# Mutating a minibinder against hydrogenase 1 maturation protease

The target is hydrogenase 1 maturation protease from the PVC group.

Target sequence: MARTLILALGNPILSDDAAGWEIADRLRPRLHGRCDIVIEKESSASLDLIPRLGGFDRLLILDAIQLGQAPPGTLYRFTLEDFASTIRYSSAHDLNFASAFALGRQMGYAIPADIRIYAVEVVELRRFAEGCTPPVRNAIPGIADAIVRDLA

Starting binder sequence: MKSKYELVAEAAGRKYGLSRPMIEEFRKVVERSGRNPSEVLDDTLKKNLPPDEYREYTEEGKPWLDRLARQ

Computed backbone of the complex, before any changes:
Amino acid sequence: MARTLILALGNPILSDDAAGWEIADRLRPRLHGRCDIVIEKESSASLDLIPRLGGFDRLLILDAIQLGQAPPGTLYRFTLEDFASTIRYSSAHDLNFASAFALGRQMGYAIPADIRIYAVEVVELRRFAEGCTPPVRNAIPGIADAIVRDLA
Amino acid sequence: MKSKYELVAEAAGRKYGLSRPMIEEFRKVVERSGRNPSEVLDDTLKKNLPPDEYREYTEEGKPWLDRLARQ
Repeated sequence: MARTLILALGNPILSDDAAGWEIADRLRPRLHGRCDIVIEKESSASLDLIPRLGGFDRLLILDAIQLGQAPPGTLYRFTLEDFASTIRYSSAHDLNFASAFALGRQMGYAIPADIRIYAVEVVELRRFAEGCTPPVRNAIPGIADAIVRDLA
Repeated sequence: MKSKYELVAEAAGRKYGLSRPMIEEFRKVVERSGRNPSEVLDDTLKKNLPPDEYREYTEEGKPWLDRLARQ
């Protein structure tokens, strides 16, 4: 039985940096009956996350991204390989996932074989404000729907 | 489980480009000294931010911390 961790990255007081957490909040009631899925929120992406990945076959990372190449609220679906190729501005949270996971494997930690990054194009990451800007917030229900369909 | 003070410190760190070791050192100082976490964070940011950014923090970031402390 495949076990899935949904890891929502973000900070609730940095405007659109709350996007991953708001998606997770939307997902919880939709996935409540799925015992194969665990949803966790995290405000700091650090190497301390690596030991916590053990026991999962699949990892979904929910994150905000500011590529500036699509309207706010646009959902990107990256593999770890895709994400590594955009490393310069890969995440709002300063963790190089490809390097961190490679290091974790080298140290003997079990890393999920199936890693998916759900990134949301955002407007504002640098202002103290509770919750997402309207265009990003308005997109979150559709993003949650897409994730539920992907996990069906 | 991250404390609400850590959430504010992490937000400030990301907004102003402060180092991850500085955020970890904040936590250790609070544990070792027994000092009020709000005071330690304020001192740290005052020392490390230009005056205009520190003022912005006190107006926009610190109210969030104060609200959390009253829960």

Every structure and every effect on binding described here is computed, not measured.

1. L7M/R14A/E60Q/R67E is predicted to impair binding severely, so the starting design remains the incumbent, the best so far. In the binder's first helix, Leu7 rests on target Pro12, while Arg14 forms a salt bridge with target Asp17 and hydrogen bonds to target Ser43, Ala92 and His93. Losing that charge pair may matter, but the mutant cannot be placed reliably, and no single mutation can be blamed.

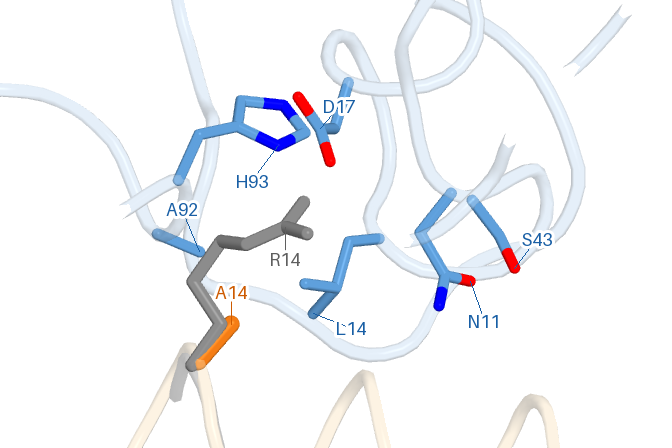
R14A near target Asp17 and His93, with the old side chain gray, the new one orange and target residues blue. Only one of the repeated predictions is pictured each time, with dashes for its possible hydrogen bonds; the discussion ignores those that don't recur across predictions.

2. With A11L/W64N, computed binding goes down sharply. The incumbent's Ala11 lies against target Ile13 and Leu14, and its Trp64, in helix 4, against target Ile13 and Glu130. Asparagine offers little of tryptophan's broad nonpolar surface, a possible cause, although the new complex is too uncertain to show what is lost.

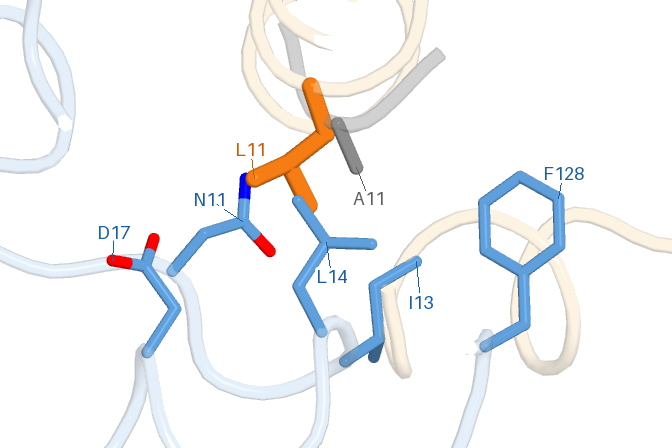
A11L, laid onto the earlier design's pose, near target Ile13 and Leu14.

3. R14K/E60Y/G61N/R67E is expected to be a stronger binder and becomes the incumbent. Binder Lys14 keeps the salt bridge to target Asp17 and gains a backbone hydrogen bond to target Arg126, while giving up arginine's bonds to target Ser43, Ala92 and His93. This suggests that the charge matters more than those bonds. In helix 4, binder Asn61 now packs against target Phe128, and binder Trp64 trades target Ile13 for the same ring. Binder Tyr60 and Glu67 make no lasting contact.

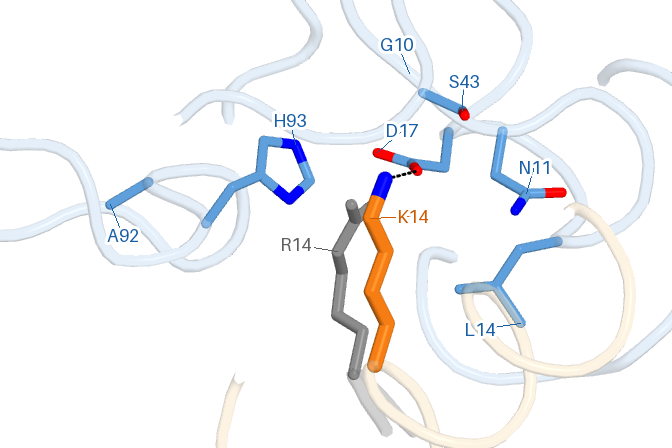
R14K with target Leu14, Asp17, Ser43 and His93.

4. Predicted binding is weaker with L7F/W64V. Binder Phe7 retains leucine's contacts with target Asn11 and Pro12 and also reaches target Trp21 and Ser43. Binder Val64, however, meets only target Phe128, whereas tryptophan also covers target Ala129 and Glu130. The lost coverage may outweigh the gain, and the salt bridge from binder Lys2 to target Glu42 also disappears.

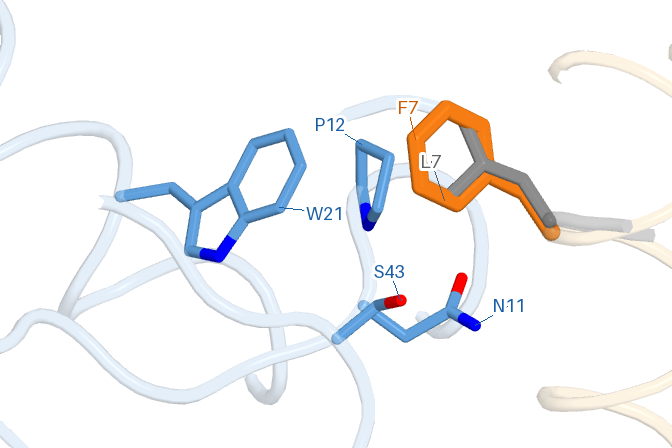
L7F among target Asn11, Pro12, Trp21 and Ser43.

5. K15P/R20E is predicted to impair binding. Binder position 15 stays beside target Arg126 but leaves target Phe128, and position 20, in helix 2, exchanges target Ala45 and Ser46 for a hydrogen bond to target Ser44. Proline lacks the amide hydrogen that a helix uses, so strain in helix 1 may offset the contacts gained elsewhere.

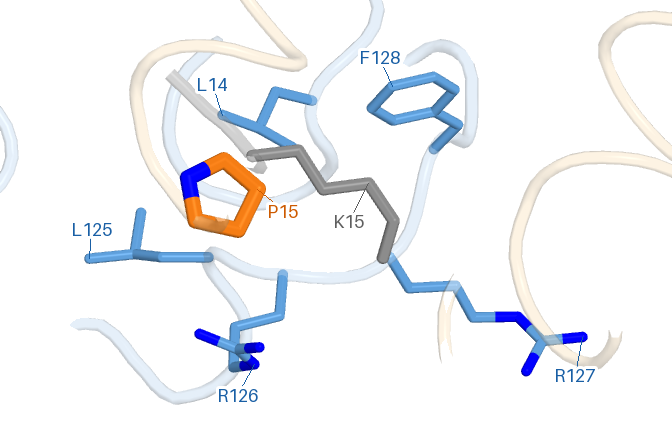
K15P beside target Arg126, Arg127 and Phe128.

6. L7S/E10N is expected to be a much weaker binder. The incumbent's Leu7 covers target Pro12, and its Glu10 hydrogen bonds to target Ser43. No dependable arrangement emerges for the mutant, but serine removes most of the nonpolar surface at position 7, and the shorter asparagine may not reach glutamate's partner.

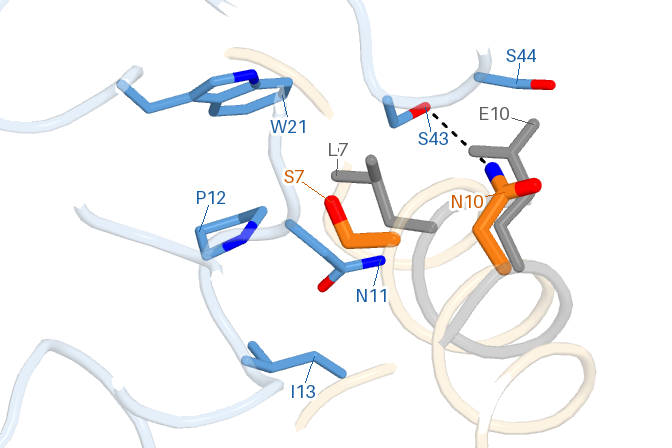
L7S/E10N near target Asn11, Pro12 and Ser43.

7. Computed binding goes down with E10P/R20N. Binder Pro10 loses the hydrogen bond to target Ser43, and binder Asn20 loses the one to the backbone of target Ala45. Both new residues merely graze the target. Shorter reach could explain the result, as could another proline within helix 1.

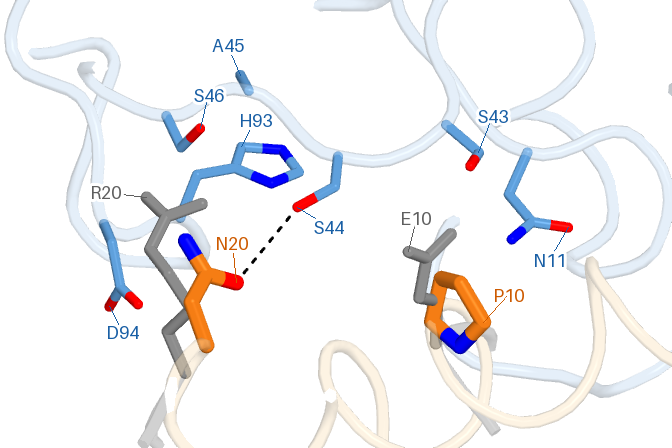
E10P/R20N with target Ser43, Ser44, Ala45 and Asp94.

8. R20K/W64R gives weaker predicted binding. Binder Lys20 preserves the bond to the backbone of target Ala45 but no longer lies against target Ser46. Binder Arg64 still meets target Phe128, yet loses target Ala129 and Glu130 and brings its positive charge close to target Arg127. Repulsion and reduced packing are both plausible costs.

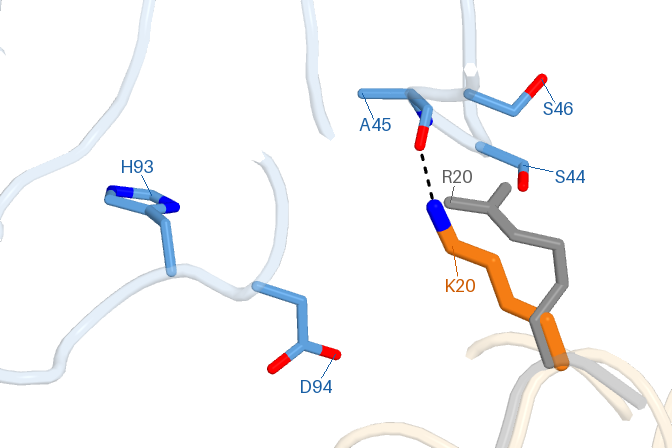
R20K near target Ser44, Ala45 and Ser46.

9. A12M/K15E is predicted to impair binding greatly. Binder Met12 gains packing against target Phe128, but binder positions 15 and 16 lose it, with Glu15 lying against target Leu14 and Leu125 instead. Binder Ala11 and Lys14 also lose their packing with target Ile13 and Leu14, respectively. A carboxylate among leucines may be unfavorable, or the larger methionine may displace the helix.

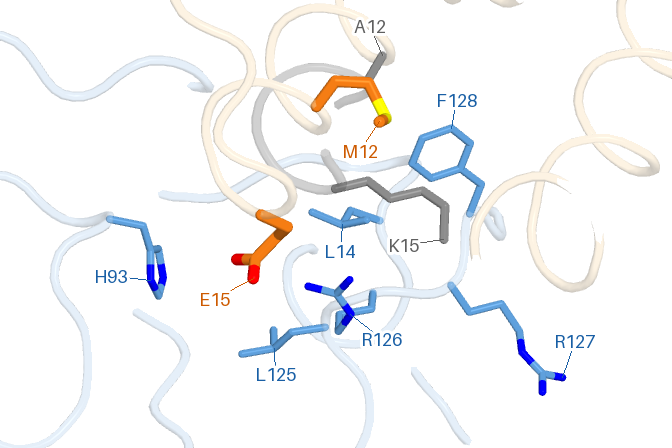
A12M/K15E with target Leu14, Leu125, Arg126 and Phe128.

10. With L7A/A11G, predicted binding is far weaker. In the incumbent, Leu7 sits on target Pro12, and Ala11 against target Ile13 and Phe128. Both mutations remove nonpolar surface, and glycine also tends to loosen a helix. These explanations remain tentative because the mutant has no well-defined position on the target.

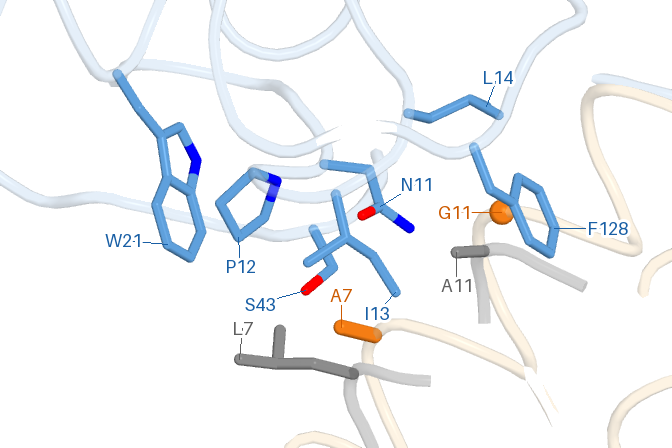
L7A/A11G near target Pro12, Ile13 and Phe128.

11. Computed binding goes up with M1E/F26Y, and both mutations are carried forward. Neither binder position, at the amino terminus or in helix 2, holds a contact with the target before or after. Elsewhere, binder Lys4 gains a salt bridge to target Glu130 and binder Tyr60 a backbone hydrogen bond to target Arg127, while binder Lys15 and Tyr16 leave target Phe128. The effect appears indirect, and the contacts do not reveal its cause.

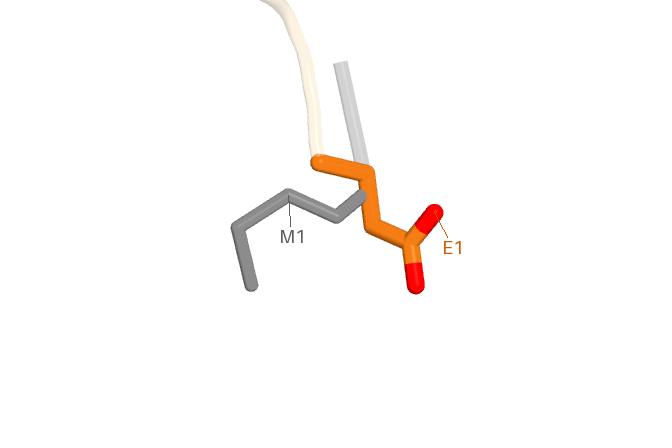
M1E, with no target residue close enough to be drawn.

12. V8A/R20Q is expected to be a weaker binder than the new incumbent. Binder Val8 packs against target Ile13, which the smaller alanine hardly reaches. Binder Gln20 adds a hydrogen bond to target Ser44, but the recently gained bonds from binder Lys4 and Tyr60 disappear, as does one from binder Asn61 to target Arg126. Valine's branched side chain may help seat helix 1, although its effect is not isolated.

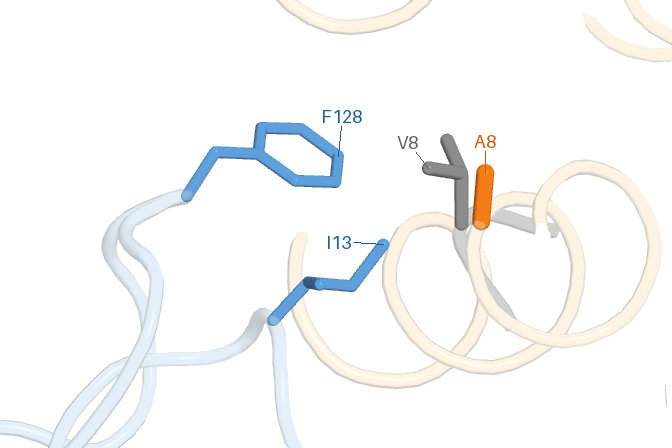
V8A beside target Ile13 and Phe128.

13. N48Y/Y57L is predicted to improve binding, and this design becomes the incumbent. In helix 4, binder Leu57 packs against target Phe128, where tyrosine makes no stable contact. Binder position 48, in helix 3, stays out of the interface. Helix 1 also adjusts: Leu7 gains target Ile13, Val8 moves from that residue to target Phe128, and Ala11 loses both. A nonpolar leucine against the aromatic ring is the most direct explanation, though N48Y may contribute.

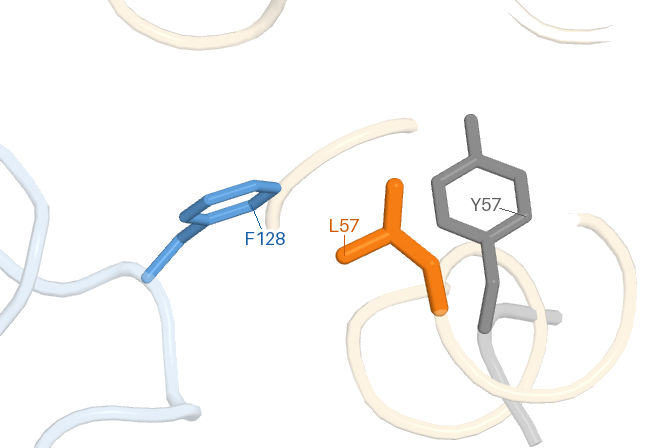
Y57L beside target Phe128.

14. E10Q/A11Y leaves predicted binding essentially unchanged, and the incumbent stays. Binder Gln10 still hydrogen bonds to target Ser43, through that residue's backbone, suggesting that a negative charge is dispensable here. Binder Tyr11 keeps target Leu14 and adds target Phe128, so a large side chain can be accommodated. Any gain may be cancelled by the lost salt bridge between binder Lys14 and target Asp17.

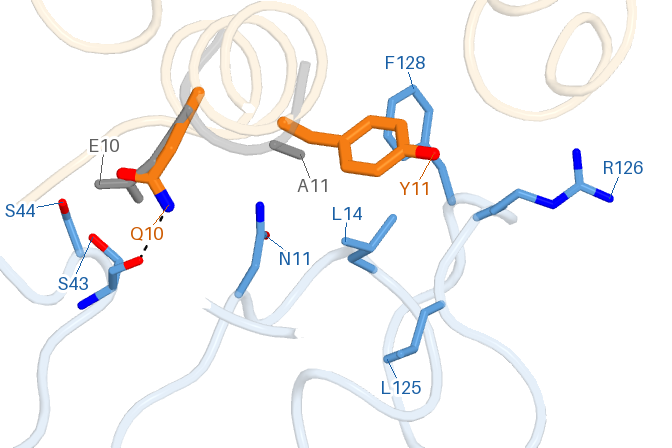
E10Q/A11Y with target Leu14, Ser43 and Phe128.

15. Computed binding goes down steeply with A11V/N61S. The incumbent's Asn61 hydrogen bonds to the backbone of target Arg126 and Phe128 and packs against target Arg127 and Phe128. The shorter serine keeps none of this, and binder Glu56 loses its salt bridge to target Arg126. Since binder Val11 retains target Leu14 and adds target Phe128, position 61 is the likelier cause, although valine also suits a helix less well than alanine.

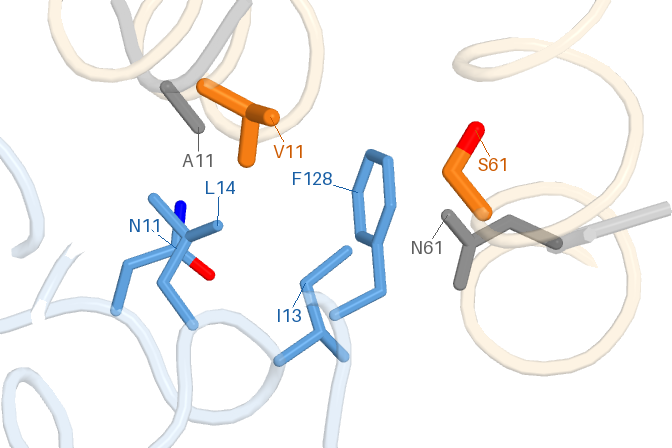
A11V/N61S, with the old binder laid onto the new pose, near target Ile13, Leu14 and Phe128.

16. L7Q/E10S/K15L/N61W is expected to be a far weaker binder. The incumbent's Lys15 has no persistent contact, but its Leu7 covers target Asn11 through Ile13, its Glu10 bonds to target Ser43, and its Asn61 holds the loop around target Phe128. A polar residue at position 7, a shorter one at 10 and a bulky one at 61 could each disturb these contacts. The modelled complex is too uncertain to tell which does.

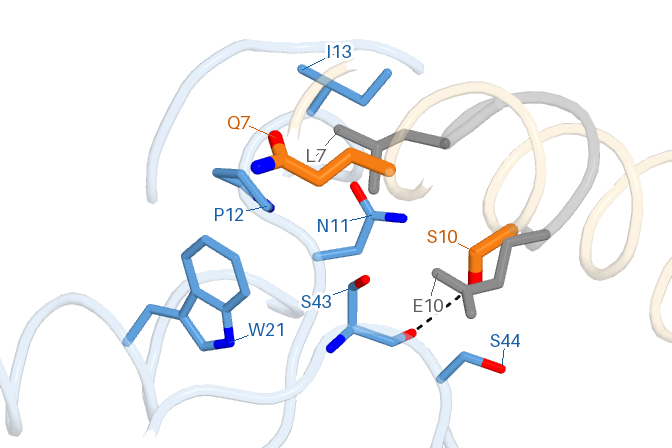
L7Q/E10S near target Pro12, Ile13, Ser43 and Ser44.

Design 13 is the best overall. It carries M1E/R14K/F26Y/N48Y/Y57L/E60Y/G61N/R67E, its interface is modelled with confidence, and its predicted binding is far stronger than that of the starting design.

Final binder sequence: EKSKYELVAEAAGKKYGLSRPMIEEYRKVVERSGRNPSEVLDDTLKKYLPPDEYRELTEYNKPWLDELARQ

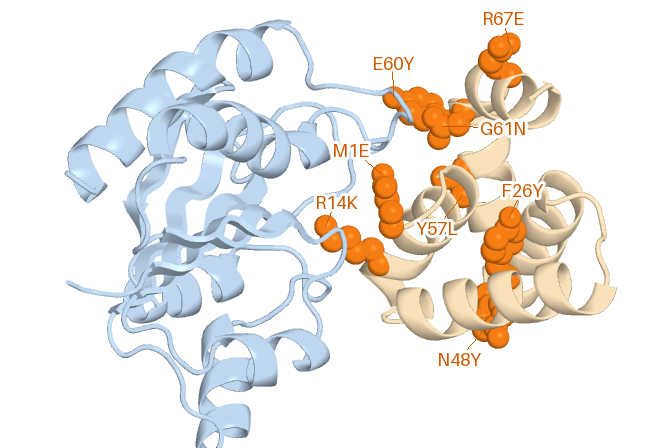
The final complex, with the target pale blue, the binder pale orange and side chains that differ from the start as orange spheres.

The predictions favor a binder that uses helices 1 and 4 to hold two target loops, Asn11 to Leu14 and Arg126 to Glu130. On helix 1, they favor nonpolar Leu7 against target Pro12 and Ile13, Val8 against target Phe128, and Ala11 against target Leu14, where tyrosine also appears tolerated. Position 10 suits a polar side chain long enough to reach target Ser43, and positive charges at 4 and 14 pair with target Glu130 and Asp17.

On helix 4, the favored arrangement surrounds target Phe128 with nonpolar Leu57, Trp64 and Leu65, while the amide of binder Asn61 bonds to the loop's backbone. Binder Glu56 and Tyr60 engage target Arg126 and Arg127. The predictions disfavor small or polar residues at 7, loss of charge at 14, proline or glycine within helix 1, and replacement of Asn61 or Trp64. Because every design combines mutations, each of these preferences is an inference.